A tryptophan on one helix marks this binding site, with a histidine, glutamines and charged residues around it. The target is part of glutamate-ammonia-ligase adenylyltransferase from Pseudomonadota, and the binder is a nanobody. Every structure and binding effect here is predicted by computation, with no experimental measurement behind it.

Target sequence: MIAHPEWLTELESQPPQADEWQHYAAWLQEALCNVSDEAGLMRELRLFRRRIMVRIAWAQTLALVTEESILQQLSYLAETLIVAARDWLYDACCREWERRAMRRAKRNRC

Starting nanobody: QVQLQESGGGLVQPGGSLRLSCAASGDLSGYVAEGWYRQSPGKQRELVATITRYGTLYHVYSVKGRFTISRENAKNAWYLQMNSLKPEDTGVYYCHALSRTFRISWGQGTQVTVSS

Predicted starting complex, target first:
């Protein structure tokens, strides 16, 4: 929170909602759109996790949502991060496999 | 701030189809995704479908295969094609747009009624 004072302004202007977890994947996709390597992936996943954890803690402290909702949001956040990491790494692997197949095809031409 | 206007709601028989439209006015450059919520009487609102600016689609299971979200960037508009409508799809449908700063902009709502 201290390292990101803009998150306080964000919380005040856009108070956490009980159902905002439904948008975690879309927001995370935006955070990952320019990531080109695994180090960047891990950095952005950690940053997104922190940003949402601050929102969850804010909602809990101010009793904006039920405790059941808090637990659901934590579970959805964890799932969203895992799925995004898996999908990003899978896509990176598929692109590398395609590049290797193209290089093998070129070498076999006569 | 953007302003969102829904259209296309109405009364339809079970098994019928409707196409909802959302037109946005204002600058969408800070927005990352657009979509639709619905709220039935006595129930919490439910996200129906979302499309990101990269074309990724998210649908709730109850409408998967029946509803299709699409986007027309040149018109700042997005659409919900609703096929095989059921009485349980009855409700107020709201379009919405998501900013990268967690702002959710949404419209006034349009009524969809599925009844014989």
């Amino acid at each position: 929170m201290i390292a990101h004072p803009e998150w306080l302004t964000e919380l005040e202007s856009q108070p956490p909602q009980a159902d905002e977890w439904q948008h975690y994947a879309a927001w995370l996709q935006e955070a990952l759109c320019n990531v080109s390597d695994e180090a960047g992936l891990m950095r952005e996943l950690r940053l997104f996790r922190r940003r949402i954890m601050v929102r969850i803690a804010w909602a809990q402290t101010l009793a904006l949502v039920t405790e059941e909702s808090i637990l659901q949001q934590l579970s959805y956040l964890a799932e969203t991060l895992i799925v995004a990491a898996r999908d990003w790494l899978y896509d990176a692997c598929c692109r590398e496999w395609e590049r290797r197949a193209m290089r093998r095809a070129k070498r076999n031409r006569c | 701030q953007v302003q969102l206007q829904e259209s296309g709601g109405g009364l339809v028989q079970p098994g019928g189809s409707l196409r909802l439209s959302c037109a946005a006015s204002g600058d969408l450059s800070g927005y990352v995704a657009e979509g639709w919520y619905r709220q039935s009487p006595g129930k919490q609102r439910e996200l129906v479908a979302t499309i990101t600016r990269y074309g990724t689609l998210y649908h709730v299971y109850s409408v998967k295969g029946r509803f299709t979200i699409s986007r027309e960037n040149a018109k700042n508009a997005w659409y919900l094609q609703m096929n095989s409508l059921k009485p349980e799809d009855t409700g107020v449908y709201y379009c919405h747009a998501l900013s990268r700063t967690f702002r959710i902009s949404w419209g006034q709502g349009t009524q969809v009624t599925v009844s014989s």

Numbering runs sequentially along each chain rather than by an antibody scheme. Substitutions are always in the binder, and the residues they contact are the target's. Each variant is built on and compared with the reference, the best design so far.

## Variant 1: position 54

Q: In CDR2, Tyr54 packs against the target's Gln29 and Cys33 and hydrogen-bonds to Glu30. What follows from changing tyrosine 54 to histidine?

A: Predicted binding is essentially unchanged, and the starting design remains the reference. The smaller ring keeps only the Cys33 contact, which suggests that tyrosine's other interactions contribute little here.

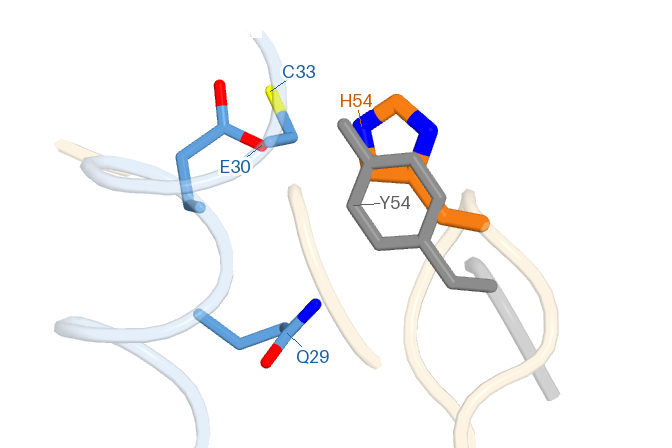
Tyrosine 54 to histidine beside Gln29, Glu30 and Cys33, with the old side chain gray, the new one orange and target residues blue. Throughout, dashed lines are the polar contacts of just the one model drawn; only those that persist from model to model count as bonds in the text.

## Variant 2: positions 100 and 102

Q: In CDR3, Arg100 forms a salt bridge with the target's Glu30 and a backbone hydrogen bond to Arg51. Phe102 lies against Glu10, Trp27, Arg51, Ile52 and Arg55. What is the effect of arginine 100 to alanine with phenylalanine 102 to glutamine?

A: The pair is expected to reduce affinity greatly and is dropped. No reliable binding arrangement emerges. Alanine cannot form the salt bridge, and glutamine puts a polar amide where a hydrophobic ring sat; either could be responsible.

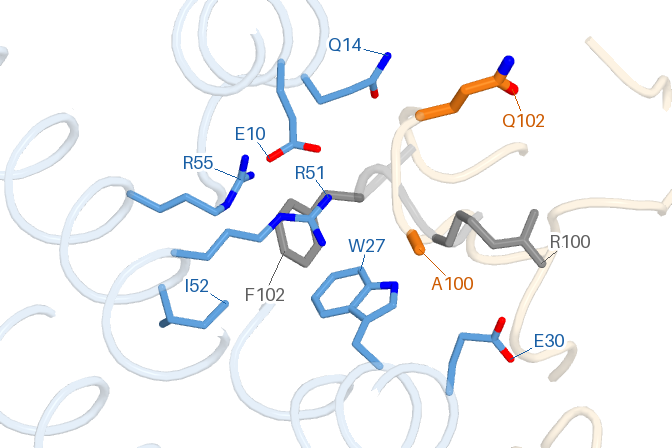
Arginine 100 to alanine and phenylalanine 102 to glutamine, overlaid on the reference pose near Trp27, Glu30 and Arg51.

## Variant 3: positions 102 and 104

Q: Phe102 sits among the target's Trp27, Ile52 and their neighbors, while Ile104, also in CDR3, only grazes Gln14 and His23. How does phenylalanine 102 to leucine fare with isoleucine 104 to valine?

A: Predicted binding is sharply reduced, so the reference stays. The binder's placement becomes uncertain. Leucine is hydrophobic but lacks a flat ring, and it is the likelier cause given how little Ile104 touches, though the pair cannot establish that.

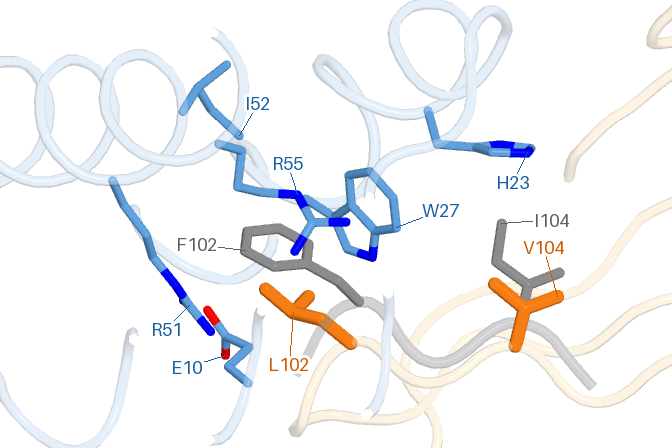
Phenylalanine 102 to leucine and isoleucine 104 to valine, overlaid on the reference pose near His23, Trp27 and Ile52.

## Variant 4: positions 52 and 102

Q: Thr52 in CDR2 rests on the target's Ala26 and Gln29 and hydrogen-bonds to the latter, while Phe102 meets Trp27 and the arginines. What comes of threonine 52 to isoleucine with phenylalanine 102 to proline?

A: A large loss of affinity is predicted, with no dependable model of the complex, and neither substitution is kept. Isoleucine lacks threonine's hydroxyl, while proline removes the aromatic ring and constrains the loop backbone. Their effects cannot be separated.

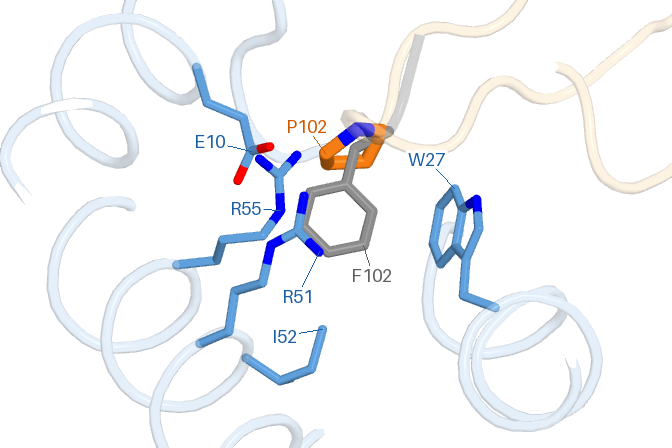
Phenylalanine 102 to proline, overlaid on the reference pose among Glu10, Trp27, Arg51, Ile52 and Arg55.

## Variant 5: positions 102 and 104

Q: Phe102's partners include the target's acidic Glu10 and basic Arg51 and Arg55; Ile104 just brushes Gln14 and His23. What happens with phenylalanine 102 to arginine and isoleucine 104 to threonine?

A: Predicted binding is greatly reduced, and the variant is set aside. Its orientation on the target is unresolved. Arginine might pair with Glu10, but would also bring positive charge close to two target arginines. The more polar residue at 104 may contribute too.

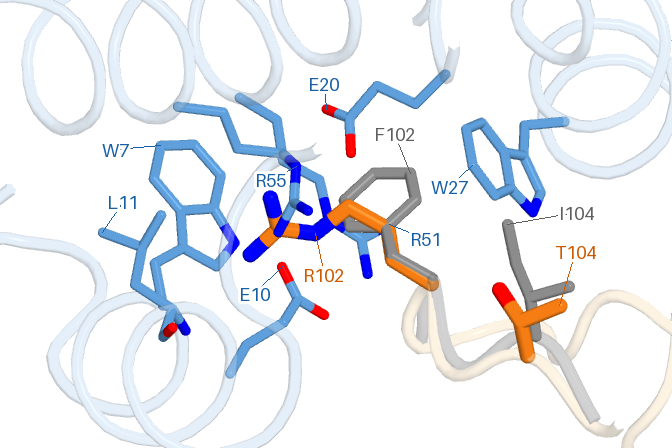
Phenylalanine 102 to arginine and isoleucine 104 to threonine, overlaid on the reference pose near Glu10, Trp27, Arg51 and Arg55.

## Variant 6: position 102

Q: Phe102 has hydrophobic partners in the target's Trp27 and Ile52. What does phenylalanine 102 to isoleucine do on its own?

A: It is expected to reduce affinity severely, so phenylalanine stays. No convincing complex is found, and this time one substitution accounts for it. Hydrophobicity alone seems insufficient: a branched chain probably cannot match a flat ring against tryptophan and arginine side chains.

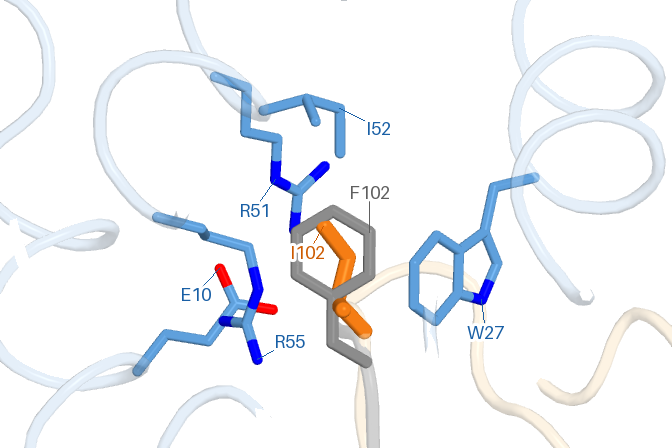
Phenylalanine 102 to isoleucine among Glu10, Trp27, Arg51, Ile52 and Arg55.

## Variant 7: position 102

Q: The Phe102 ring reaches from the target's Glu10 to Trp27 and Arg55. What is the result of phenylalanine 102 to valine?

A: Predicted binding again falls steeply, and the reference is retained. The binder has no well-defined position. Valine is smaller than isoleucine and presumably leaves even more of the ring's space empty.

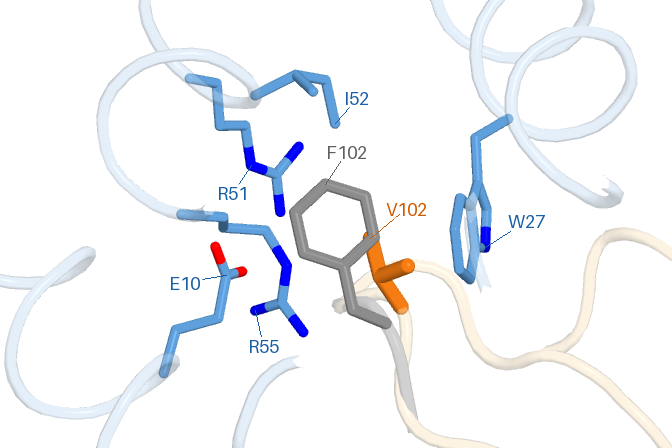
Phenylalanine 102 to valine, overlaid on the reference pose near Trp27, Ile52 and Arg55.

## Variant 8: positions 34 and 54

Q: Glu34 in CDR1 makes no consistent contact with the target, while Tyr54 engages Gln29, Glu30 and Cys33. How does glutamate 34 to methionine combine with tyrosine 54 to histidine?

A: Predicted binding is improved, and this variant becomes the reference. His54 now keeps tyrosine's contacts, including the Glu30 hydrogen bond, while Met34 has no regular target partner. Since histidine alone was neutral, the gain points to methionine or the combination. Removing a charge may help settle the binder's loops, but the contacts do not reveal the cause.

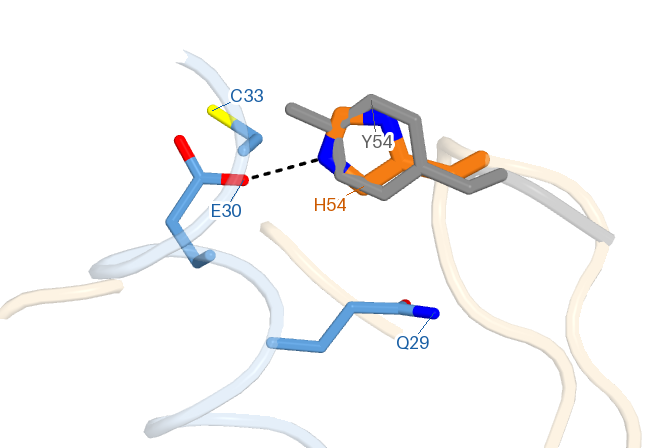
Tyrosine 54 to histidine beside Gln29, Glu30 and Cys33.

## Variant 9: position 103

Q: Arg103 in CDR3 leans on Gln14, in a target loop. What does arginine 103 to tyrosine change?

A: Predicted binding stays about level, and the substitution is not adopted. Tyr103 only skims Ser13 and Gln14. Neither positive charge nor close packing appears essential at this position.

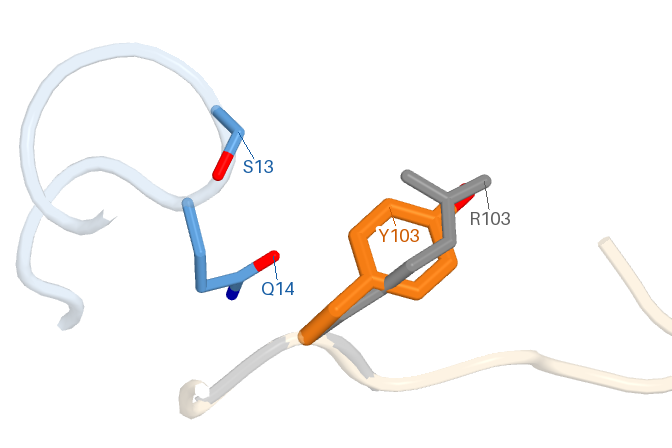
Arginine 103 to tyrosine near Ser13 and Gln14.

## Variant 10: positions 100 and 103

Q: Arg100 has a salt bridge to the target's Glu30 and a backbone hydrogen bond to Arg51, and Arg103 touches Gln14. What about arginine 100 to tryptophan with arginine 103 to lysine?

A: Together they are expected to enhance affinity, and both enter the reference. Trp100 keeps the backbone bond and packs against Trp27, Glu30, Ala31 and Arg51. Lys103 still touches Gln14, and the binder's Leu98 gains contact with the target's Trp27. Broader packing plausibly outweighs the lost salt bridge, although tryptophan is not tested apart from lysine.

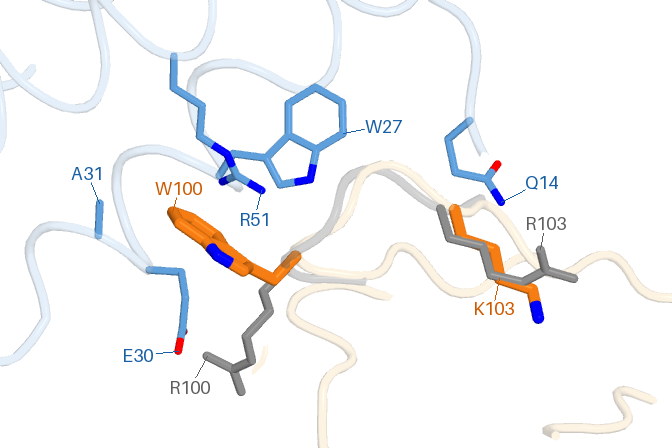
Arginine 100 to tryptophan and arginine 103 to lysine, with Gln14, Trp27, Glu30, Ala31 and Arg51.

## Variant 11: position 102

Q: With Trp100 nearby, Phe102 still contacts the target's Glu10, Trp27, Arg51, Ile52 and Arg55. How does phenylalanine 102 to leucine fare alone?

A: Predicted binding is strongly reduced, and leucine is rejected. The complex cannot be modelled with confidence. Even without isoleucine's branching near the backbone, an aliphatic side chain seems unable to replace the ring, and Trp100 does not compensate.

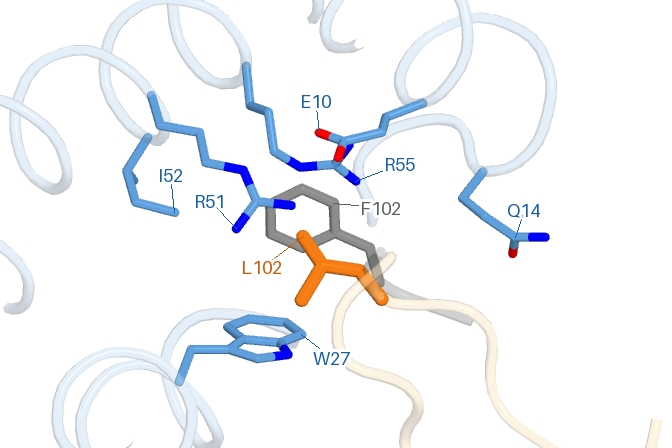
Phenylalanine 102 to leucine, overlaid on the reference pose near Trp27, Arg51, Ile52 and Arg55.

## Variant 12: positions 102 and 103

Q: Phe102 lies between acidic and basic target residues, and Lys103 rests on Gln14. What follows from phenylalanine 102 to glutamate with lysine 103 to valine?

A: The pair is expected to reduce affinity markedly and is not carried forward. No trustworthy arrangement results. Glutamate could attract the target's arginines, but gives up ring packing and brings negative charge near Glu10. Valine's share is unknown.

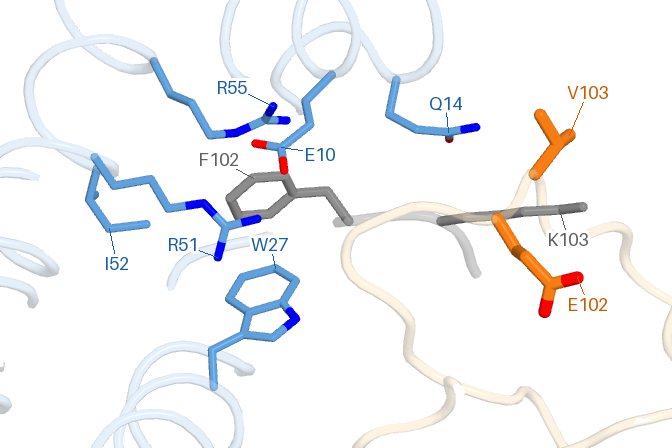
Phenylalanine 102 to glutamate and lysine 103 to valine, overlaid on the reference pose near Glu10, Gln14, Arg51 and Arg55.

## Variant 13: position 101

Q: Thr101, between the two aromatic residues of CDR3, touches the target's Glu10. What is the effect of threonine 101 to phenylalanine?

A: Predicted binding drops substantially, so threonine remains. The binder's location is no longer clear. A bulky nonpolar ring may fit poorly beside Glu10, or may disturb the loop that presents Trp100 and Phe102.

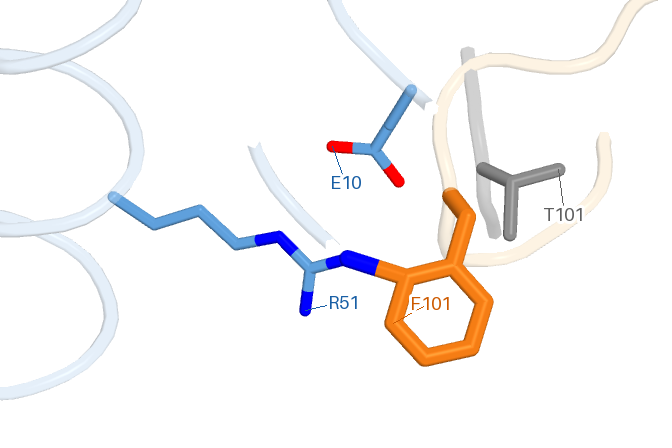
Threonine 101 to phenylalanine near Glu10 and Arg51.

## Variant 14: position 100

Q: Trp100 covers the target's Trp27, Glu30, Ala31 and Arg51, with a backbone bond to the last. What happens with tryptophan 100 to tyrosine?

A: This is expected to reduce affinity greatly, and tryptophan is kept. There is no reliable model of the new contacts. Since arginine also supported a complex here, aromatic character is not the rule. Tyrosine may offer neither tryptophan's broad surface nor arginine's salt bridge.

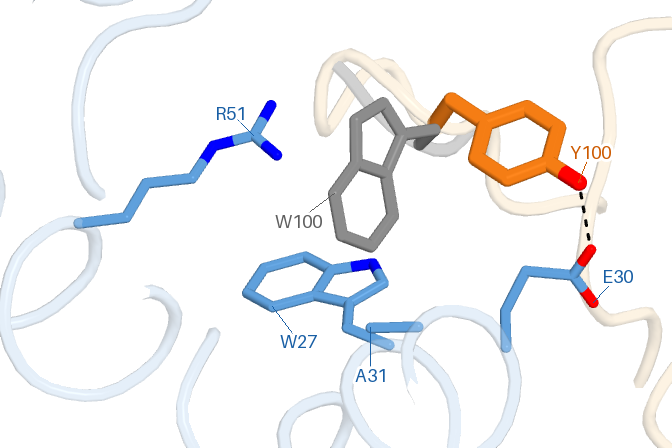
Tryptophan 100 to tyrosine beside Trp27, Glu30, Ala31 and Arg51.

## Variant 15: positions 99 and 102

Q: Ser99 in CDR3 makes a backbone hydrogen bond to the target's Trp27, which Phe102 also packs against. What comes of serine 99 to glycine with phenylalanine 102 to leucine?

A: Predicted binding is far weaker, the binder's position is uncertain, and the reference stands. Leucine alone already causes a large predicted loss, so this shows only that glycine's flexibility does not rescue it.

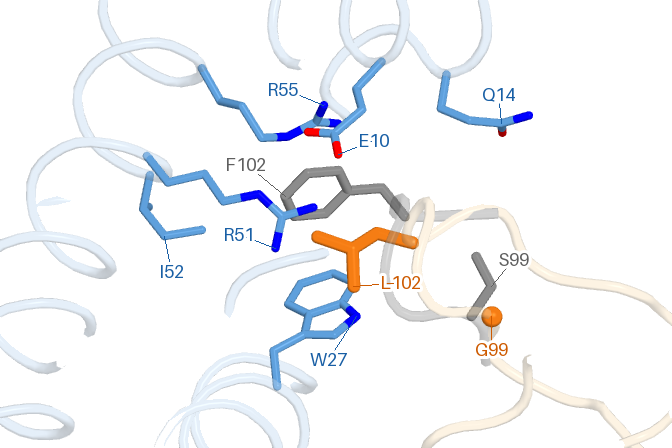
Serine 99 to glycine and phenylalanine 102 to leucine, overlaid on the reference pose near Trp27, Arg51 and Ile52.

## Variant 16: position 102

Q: Phe102 occupies the space bounded by the target's Glu10, Trp27, Arg51, Ile52 and Arg55. How does phenylalanine 102 to tryptophan compare?

A: Predicted binding is roughly unchanged, and the reference keeps phenylalanine. Trp102 retains Trp27, Ile52 and Arg55, but exchanges Glu10 and Arg51 for Glu20, His23 and Tyr24. Elsewhere, the binder's Val32 gains Trp27 and Leu47 gains a backbone bond to Gln22. Its Thr52 loses Gln29, and Arg53 trades a salt bridge with Glu30 for a backbone bond. An aromatic ring seems to be what this position needs, with the larger one accommodated by offsetting adjustments.

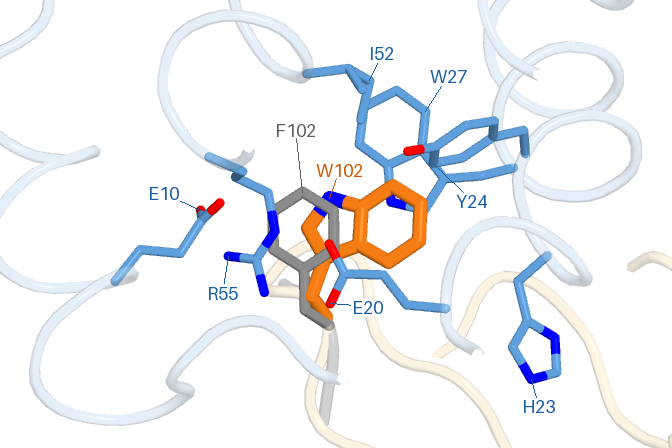
Phenylalanine 102 to tryptophan among Glu20, His23, Tyr24, Trp27, Ile52 and Arg55.

## Variant 17: positions 53 and 98

Q: Arg53 in CDR2 forms a salt bridge with the target's Glu30, and Leu98 in CDR3 packs on His23 and Trp27. What results from arginine 53 to glutamate with leucine 98 to valine?

A: Predicted binding is heavily reduced, and both substitutions are discarded. No credible complex emerges. Glutamate would face a like charge, and the shorter valine may not reach both target rings. Either or both could explain the loss.

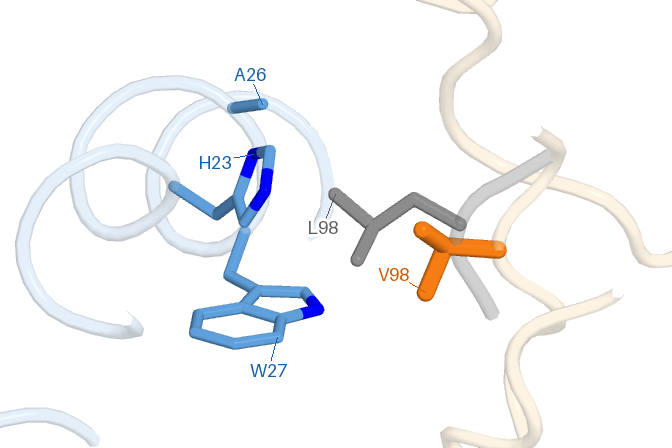
Leucine 98 to valine, overlaid on the reference pose near His23, Ala26 and Trp27.

## Variant 18: position 99

Q: Ser99 contacts the target through a backbone hydrogen bond to Trp27. What does serine 99 to tyrosine do?

A: It is expected to enhance affinity, and this variant becomes the reference. The backbone bond persists, and the new ring makes no target contact. The binder's Val32, however, gains packing on the target's Ala26 and Trp27. Tyrosine may therefore act indirectly, by shaping the neighboring loops.

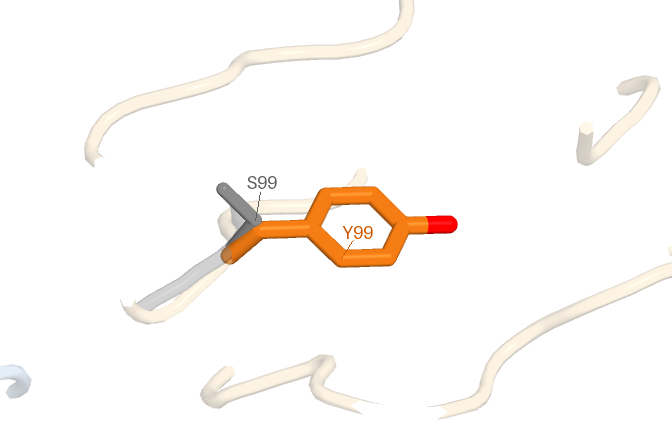
Serine 99 to tyrosine, with no target residue close enough to be drawn.

## What the target asks of a binder

Variant 18 is the best design overall, with a confidently modelled interface and predicted binding much improved over the start. It carries glutamate 34 to methionine, tyrosine 54 to histidine, serine 99 to tyrosine, arginine 100 to tryptophan and arginine 103 to lysine.

Final nanobody: QVQLQESGGGLVQPGGSLRLSCAASGDLSGYVAMGWYRQSPGKQRELVATITRHGTLYHVYSVKGRFTISRENAKNAWYLQMNSLKPEDTGVYYCHALYWTFKISWGQGTQVTVSS

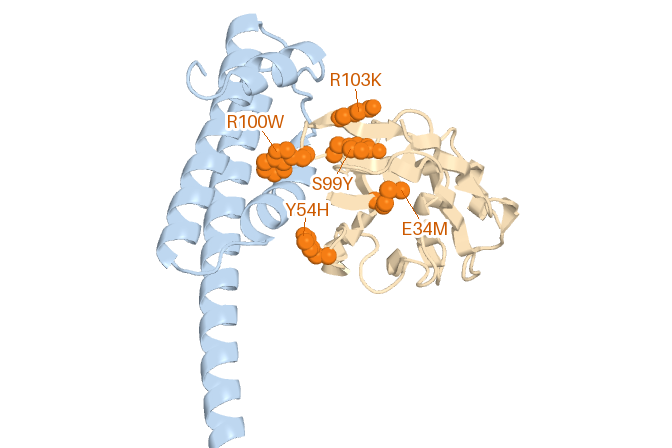
The whole final complex, with the target pale blue, the binder pale orange and side chains that differ from the start as orange spheres.

The predictions favor a CDR3 that gathers around the target's Trp27. Binder position 102 needs an aromatic ring, phenylalanine or tryptophan, against Trp27, Ile52 and Arg55. Position 100 does best with tryptophan among the residues tried, with the small, polar Thr101 between the two rings. Tyrosine at 99 and methionine at 34, the latter tested with His54, appear to help indirectly. Positions 54 and 103 are more permissive.

The rest of the modelled interface follows the same target helix. The binder's Tyr37, Leu47, His96 and Leu98 surround His23, its Thr52 and Thr56 hydrogen-bond to Gln29, and its Arg53 pairs with Glu30. None of these binder residues is tested singly, so their individual importance is uncertain.

The predictions argue most clearly against aliphatic residues at 102, tyrosine at 100 and phenylalanine at 101. Polar or charged residues and proline at 102, and glutamate at 53 with valine at 98, are also disfavored, though only on evidence from paired substitutions.